Interviewer: Which surface of the target does this binder cover?

Designer: The target is the large ribosomal subunit protein uL6. The 69-residue minibinder lays two helices across a leucine-rich helical face and the neighbouring strand and loop, with charged residues around the rim. Nothing here is measured in a lab: structures and effects alike come from computational prediction.

Interviewer: The target sequence is MSRIGKRPITVPKGVQVTIGEQNLVTVKGPKGTLSQQLHPEMIIRQEGDVITVQRPSDGKLHRALHGLTRTLIHNMVVGVTQGWQRALEINGVGYRAQLEGKTLVLNLGFSHPVRIEPPPNISYIVGERKSANDPLALTVVGIDKQQVGEEAARIRSLRPPEPYKGKGIKYAEEKIRRKAGKAGKAK

The starting binder is QDELYKKFLNMFLNLAKQLKRYMKEEAEEEEEDDDDEEEEGGGEVSEEELDEMLIEMYESFLKIMRKNQ

Here is the predicted structure of the unmutated complex.
């Protein structure tokens, strides 16, 4: 915890960081602007293109907040320069995803399609299946790492991968351990 | 309930969610594949310890709100 918090953050060219009252931090870069209220007890200093975070004590909470605060600022800097993505895969015969404008439309075996309007600063990229049996790629893109992760988790939760055939929505890197491959076993 | 209190409460709730995630998933949330940072992950924190930290964090927020009034 303390080692992450001690790492300075180098602000790249084209990024402006403003440390406001009560640690309201605003980060402006090529891909957009993020603002977040950070814990007011952390001491955030900017000298030139370097930002450091200090804690007021060695207490357990302050050590955790020290690492968290540094991580959140770093994620904002990366978000407004490179962006964040979370890749999902949709498995299942008959499951579909498409974009209607910016709206994500999912067919996941419910009685109605699921229509998802992107929140601000979120977009979706729907890939193509290589074959009818391959997973369909779906990528959540945005500048706010937390928002991207939460949106991806929300989409996955619509049809989490089931343990027998792996049907559902999973993170692309997620390893699904299937239970003993006995289709038709009592559930 | 004044608007300033609601604003601070919302800030607290957002930070508490982020702290919970950070404490449970910090190795997976690194900004880069920087293996040196796994040494800061520490051991797993019990749910009881996390709740105590969140209560402490809430109390520090209240103290700051009082100073700003």

Each step mutates the best design so far and is compared with it. What comes of Phe8Tyr/Met53Leu?

Designer: Predicted affinity rises, and both mutations are kept. In the binder's first helix, Tyr8 uses its added hydroxyl to hydrogen-bond with target Gln22, where phenylalanine had no stable contact. In the second helix, Leu53 rests against target Lys60 and Leu61, as methionine did. Binder Glu49 loses its salt bridge to that lysine. The new hydrogen bond or the less flexible leucine could explain the gain.

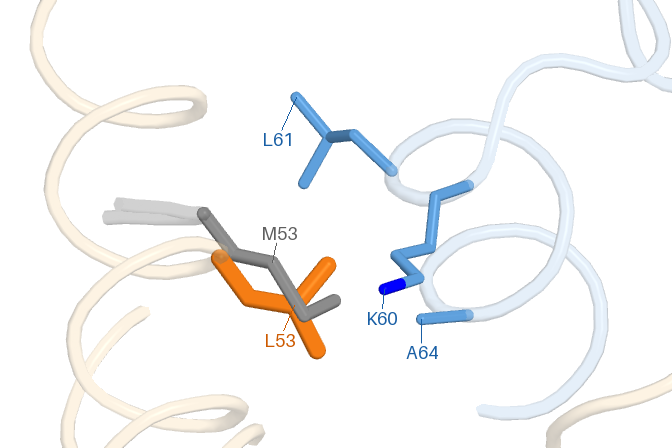
Met53Leu beside target Lys60, Leu61 and Ala64, with the old side chain gray, the new one orange and target residues blue. Only one of the repeated predictions is pictured each time, with dashes for its possible hydrogen bonds; some don't hold up in repeat predictions, and the text doesn't count them.

Interviewer: What does Glu40Val/Leu53Phe do?

Designer: It is predicted to weaken binding, so Leu53 stays. Val40, in the binder's connecting loop, gains contact with target Lys60 and Arg63, while Phe53 keeps leucine's partners. The ring may fit that spot less well, but the contacts alone don't explain the loss.

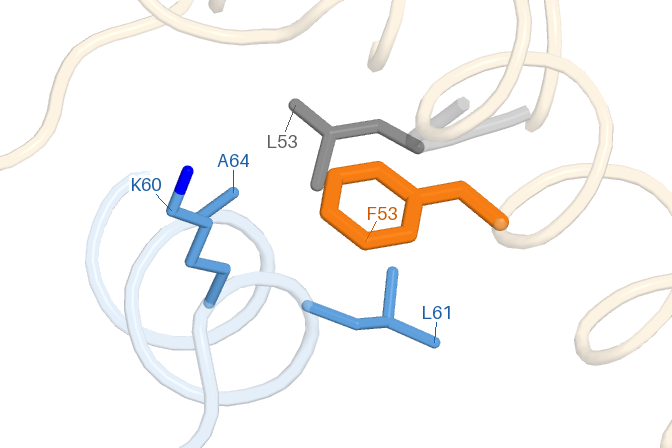
Leu53Phe with target Lys60, Leu61 and Ala64.

Interviewer: And Leu15Lys/Glu52Asp?

Designer: This variant is predicted to bind far worse and is dropped. Leu15, in the first helix, lay against target Leu38 and His39, while binder Glu52 only grazed target Lys60. A long, positive side chain may be hard to accommodate at 15, but the variant has no reliable placement from which to read new contacts.

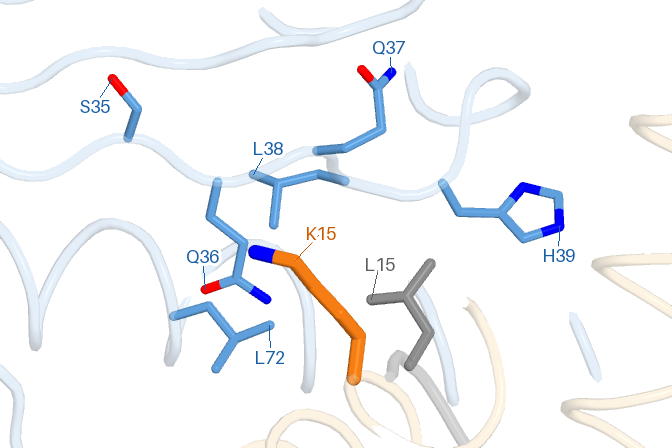
Leu15Lys, laid onto the earlier design's pose, near target Gln37, Leu38 and His39.

Interviewer: How about Leu15Val/Ile64Trp?

Designer: Predicted affinity falls steeply, and neither is kept. The shorter Val15 only brushes the target. Trp64, late in the second helix, keeps isoleucine's contact with target Pro40 and also reaches target Gln22. Hydrogen bonds from binder Gln18 to target Gln36 and binder Ser60 to target His39 disappear. Looser packing at 15 or extra bulk at 64 could be responsible.

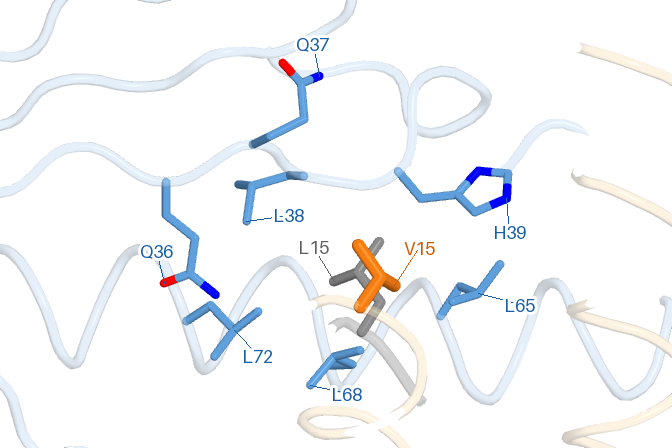
Leu15Val among target Gln37, Leu38, His39, Leu65 and Leu68.

Interviewer: What happens with Leu15Asp/Glu40Ala?

Designer: Predicted affinity holds about level, so the best design so far stands. Asp15 hydrogen-bonds to target His39, and Ala40 is clear of the target. The binder shifts, losing the same hydrogen bonds as in the previous step but regaining the bridge from its Glu49 to target Lys60. These new interactions may make up for the missing leucine.

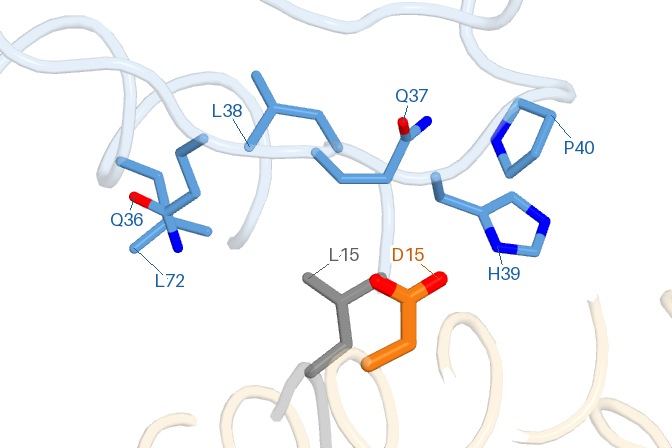
Leu15Asp near target Leu38, His39 and Pro40.

Interviewer: Where does Arg21Val/Gly41Val lead?

Designer: To no real change in predicted binding, and the pair is set aside. Binder position 21, in the first helix, gives up its contact with target Gln146, while Val41 in the loop skims target Arg63 and Ala64. The arginine appears dispensable.

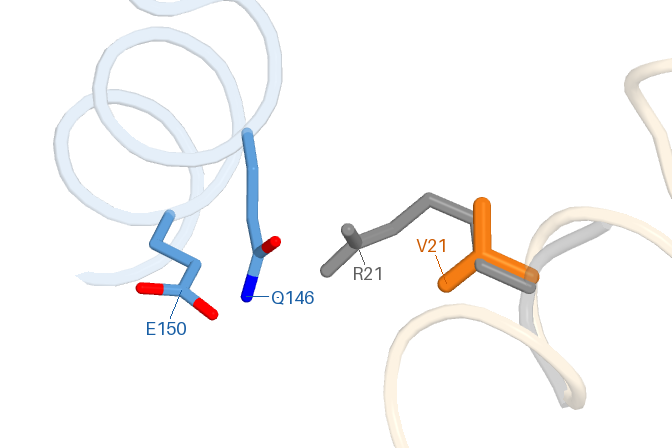
Arg21Val with target Gln146 and Glu150.

Interviewer: And Glu32Leu/Glu40Gln?

Designer: That is predicted to bind about as well, and is not adopted. Binder position 32, at the end of the first helix, is off the interface either way, and position 40 loses only a faint touch on target Met1. Neither charge seems to matter much.

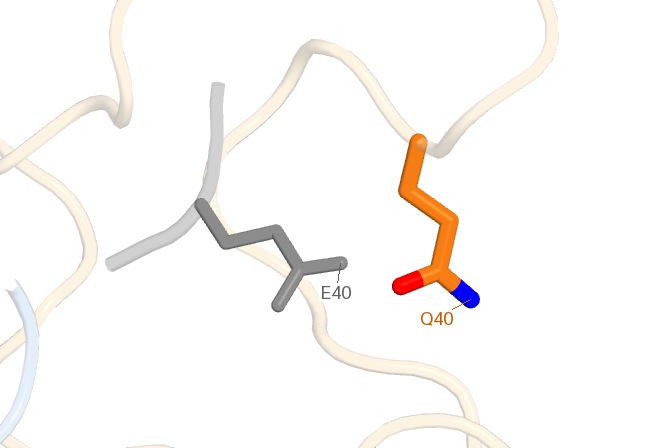
Glu40Gln, with the old binder laid onto the new pose and no target residue close enough to draw.

Interviewer: What about Glu30Leu/Glu38Asp?

Designer: Predicted affinity hardly moves, so neither is retained. Leu30, late in the first helix, finds a hydrophobic partner in target Ile4, and Asp38 in the loop grazes target Met1. Neither glutamate had a lasting contact, so added contact does not always pay.

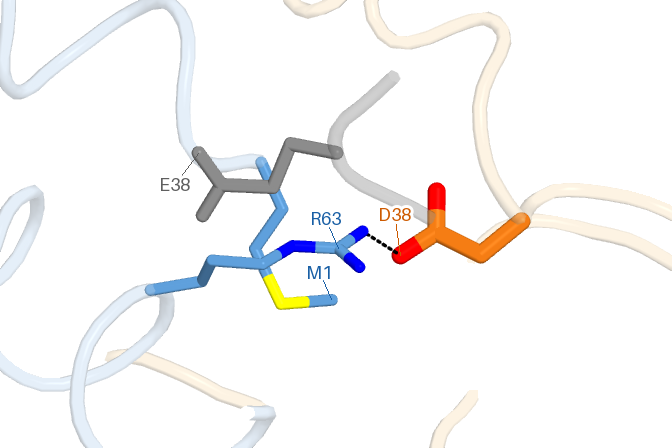
Glu38Asp near target Met1 and Arg63, with the old binder laid onto the new pose.

Interviewer: How does Gln18Ala/Glu38Asp fare?

Designer: It is predicted to strengthen binding and becomes the best design so far. Gln18, in the first helix, hydrogen-bonded to target Gln36 and Gln146. Alanine gives that up and nestles against target Leu68 and Leu72, while binder Asp38 now meets target Arg3. A small nonpolar group may suit those leucines better than an amide. Asp38 brought no gain in the previous pairing, which points toward Ala18 without isolating it.

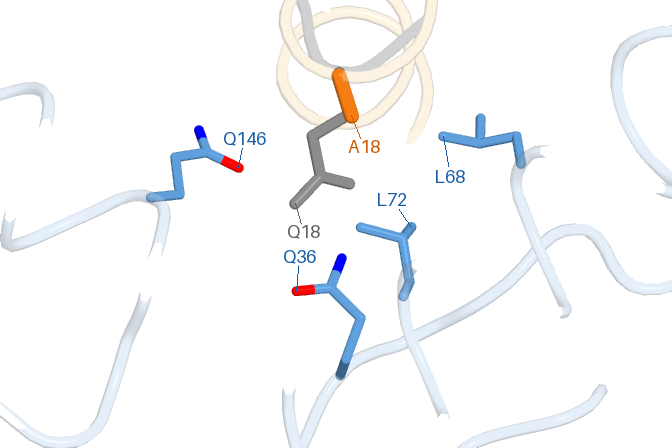
Gln18Ala among target Gln36, Leu68, Leu72 and Gln146.

Interviewer: What is the effect of Tyr8Arg/Glu30Gln?

Designer: A large fall in predicted affinity, so both are discarded. Arg8 loses tyrosine's hydrogen bond to target Gln22 and finds no replacement. Binder position 30 loses only a marginal contact with target Met1, and it tolerated leucine earlier. Position 8 is therefore the likelier cause.

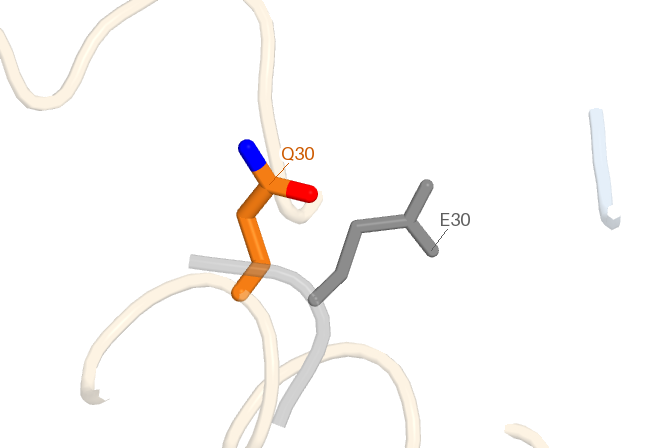
Glu30Gln, with the old binder laid onto the new pose and no target residue near enough to draw.

Interviewer: And Asp33Trp/Phe61Asn?

Designer: The pair is predicted to weaken binding greatly and is left behind. Trp33, in the loop, leans on target Arg7, which aspartate scarcely reached. In the second helix, Phe61 covered target His39 and Pro40, whereas Asn61 only hydrogen-bonds to the histidine. That may be a poor exchange for a broad nonpolar surface.

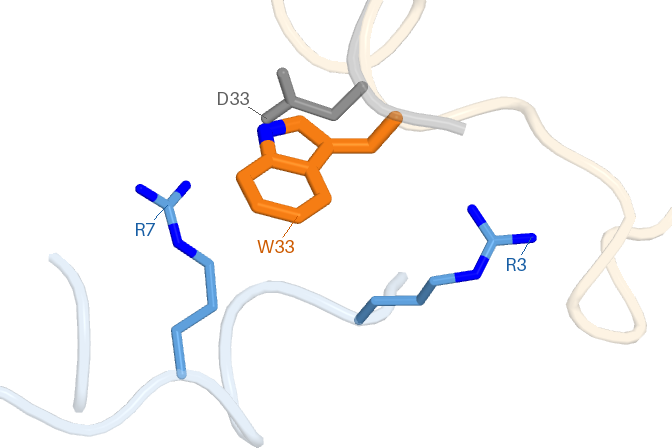
Asp33Trp beside target Arg3 and Arg7.

Interviewer: What follows from Asp38Glu/Glu49Met?

Designer: Predicted binding is essentially unchanged, and the best design so far remains. Binder position 38 lets go of target Arg3, and position 49, in the second helix, loses a weak touch on target Lys60. Both contacts look optional, which further favors Ala18 as the source of the earlier gain.

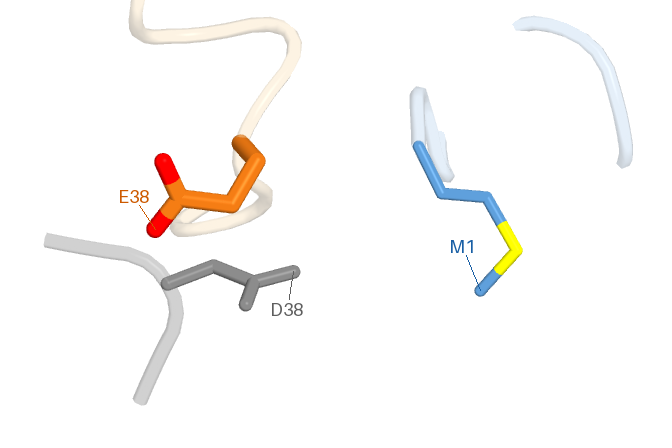
Asp38Glu near target Met1, with the old binder laid onto the new pose.

Interviewer: And Asp34Glu/Phe61Asn?

Designer: Predicted affinity falls sharply, and this is dropped too. Binder position 34, in the loop, loses its salt bridge to target Arg3. Asn61 makes no lasting contact this time, and binder Ser60 switches its hydrogen bond from target His39 to target Glu41. Both variants with Asn61 suffer large losses, which casts suspicion on it, although it never appears alone.

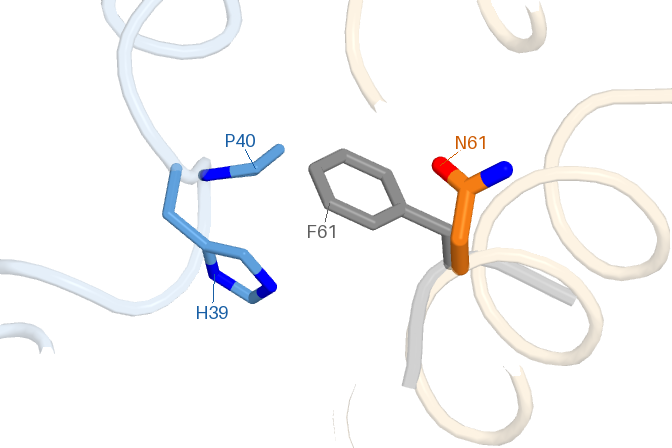
Phe61Asn with target His39 and Pro40.

Interviewer: What does Glu26Leu/Met57Leu give?

Designer: A design predicted to bind better, so both carry forward. Leu57, in the second helix, keeps methionine's contact with target Leu61 and adds target Leu65. Leu26, in the first helix, only skirts target Met1 and Ile4, as glutamate did. Snugger packing of leucine against leucine is plausible, though removing a charge near nonpolar residues may also help.

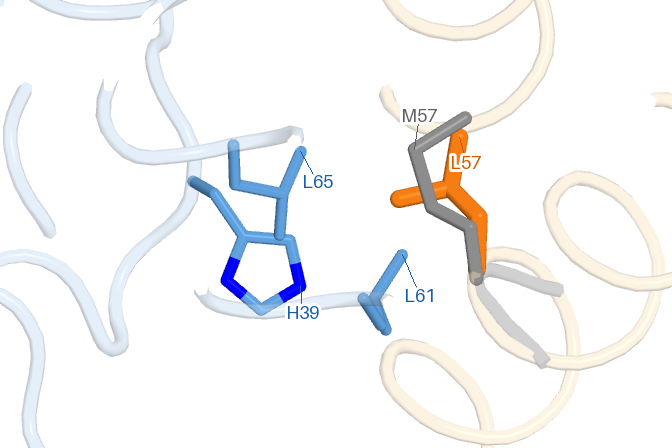
Met57Leu beside target His39, Leu61 and Leu65.

Interviewer: How about Leu50Phe/Ile55Lys?

Designer: Predicted affinity stays about where it is, and the pair is passed over. Both positions are in the second helix and off the interface, before and after. Elsewhere, binder Met23 meets target Ala64 and binder Glu25 forms a salt bridge with target Lys145, without evident benefit.

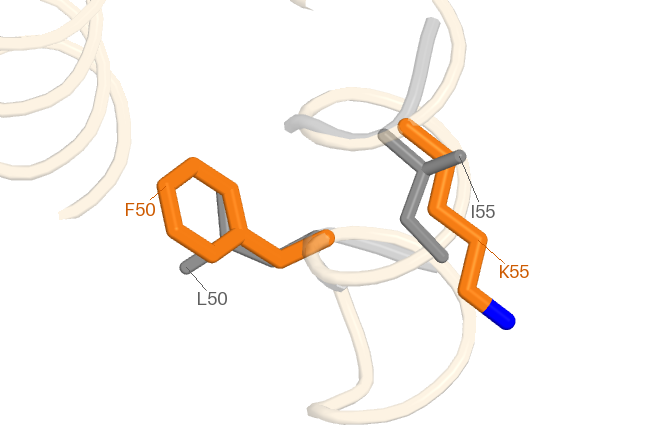
Leu50Phe/Ile55Lys, with no target residue close enough to draw.

Interviewer: And Glu28Ala/Ile55Lys?

Designer: No appreciable change is predicted, so nothing is kept. Binder position 28, in the first helix, doesn't engage the target with either side chain, and neither does 55, which probably explains the tolerance.

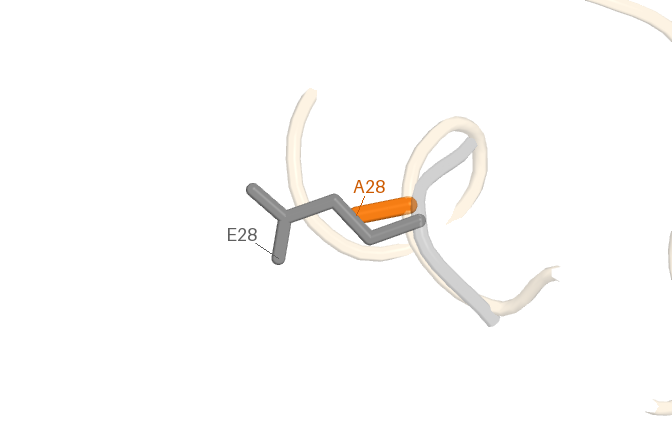
Glu28Ala, with no target residue within drawing range.

Interviewer: What comes of Leu15Thr/Phe61Ile?

Designer: It is predicted to bind about equally well and is not taken up. Thr15 trades contact with target Leu38 and His39 for a light touch on target Leu65 and Leu68, and Ile61 just reaches the histidine. Binder Leu57 loses target Leu65, while binder Ser60 gains a hydrogen bond to target Glu41. The thinner packing leaves this tolerance unexplained. Still, 61 apparently needn't be aromatic, and since threonine is about valine's size, Trp64 may have contributed to that earlier loss.

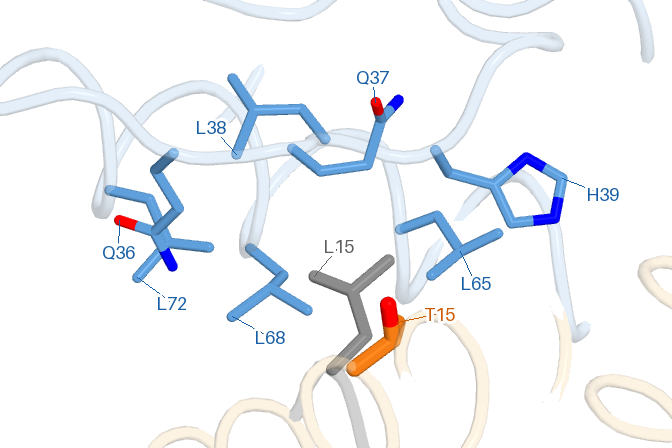
Leu15Thr among target Leu38, His39, Leu65 and Leu68.

Interviewer: And Glu31Asp/Asp33Pro?

Designer: Predicted affinity is much the same, so the design stays as it is. These positions lie where the binder's first helix gives way to the loop, and neither holds the target before or after. Even proline's restricted backbone seems acceptable there.

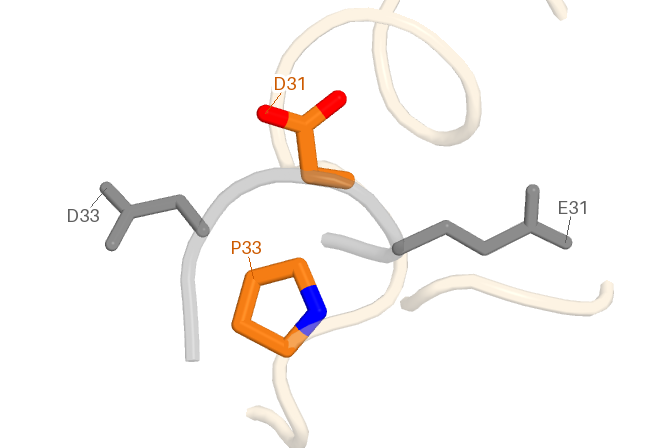
Glu31Asp/Asp33Pro, with no target residue near enough to show.

Interviewer: Which design comes out best overall?

Designer: The one carrying Phe8Tyr/Gln18Ala/Glu26Leu/Glu38Asp/Met53Leu/Met57Leu. It is predicted to bind far better than the start, with a confidently modelled interface.

Its sequence is QDELYKKYLNMFLNLAKALKRYMKELAEEEEEDDDDEDEEGGGEVSEEELDELLIELYESFLKIMRKNQ

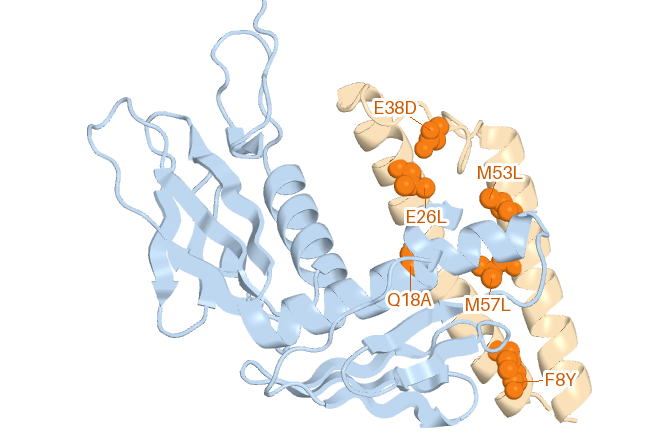
The whole final complex, with the target pale blue, the binder pale orange and side chains that differ from the start as orange spheres.

Interviewer: So what does this target want from a binder?

Designer: The predictions favor close nonpolar packing on its helical face: a small binder residue, Ala18, against target Leu72, Leu19 and Tyr22 over target Leu68, and leucines at 53 and 57 around target Leu61. The target's His39 and Pro40 loop is covered by binder Met11, Leu15, Phe61 and Ile64, with a nonpolar side chain apparently preferred at 61. Polar contacts border these patches: binder Tyr8 and Lys7 to target Gln22, binder Ser60 to target His39, and binder Lys17 to target Glu150. Several of these binder residues are never varied, so their roles rest on the modelled contacts alone.

The predictions argue most against asparagine at binder position 61 and arginine at 8. They also call for caution with lysine or valine at 15, phenylalanine at 53 and tryptophan at 64, though each comes with a second mutation. Changes in the acidic loop or away from the interface show little predicted benefit.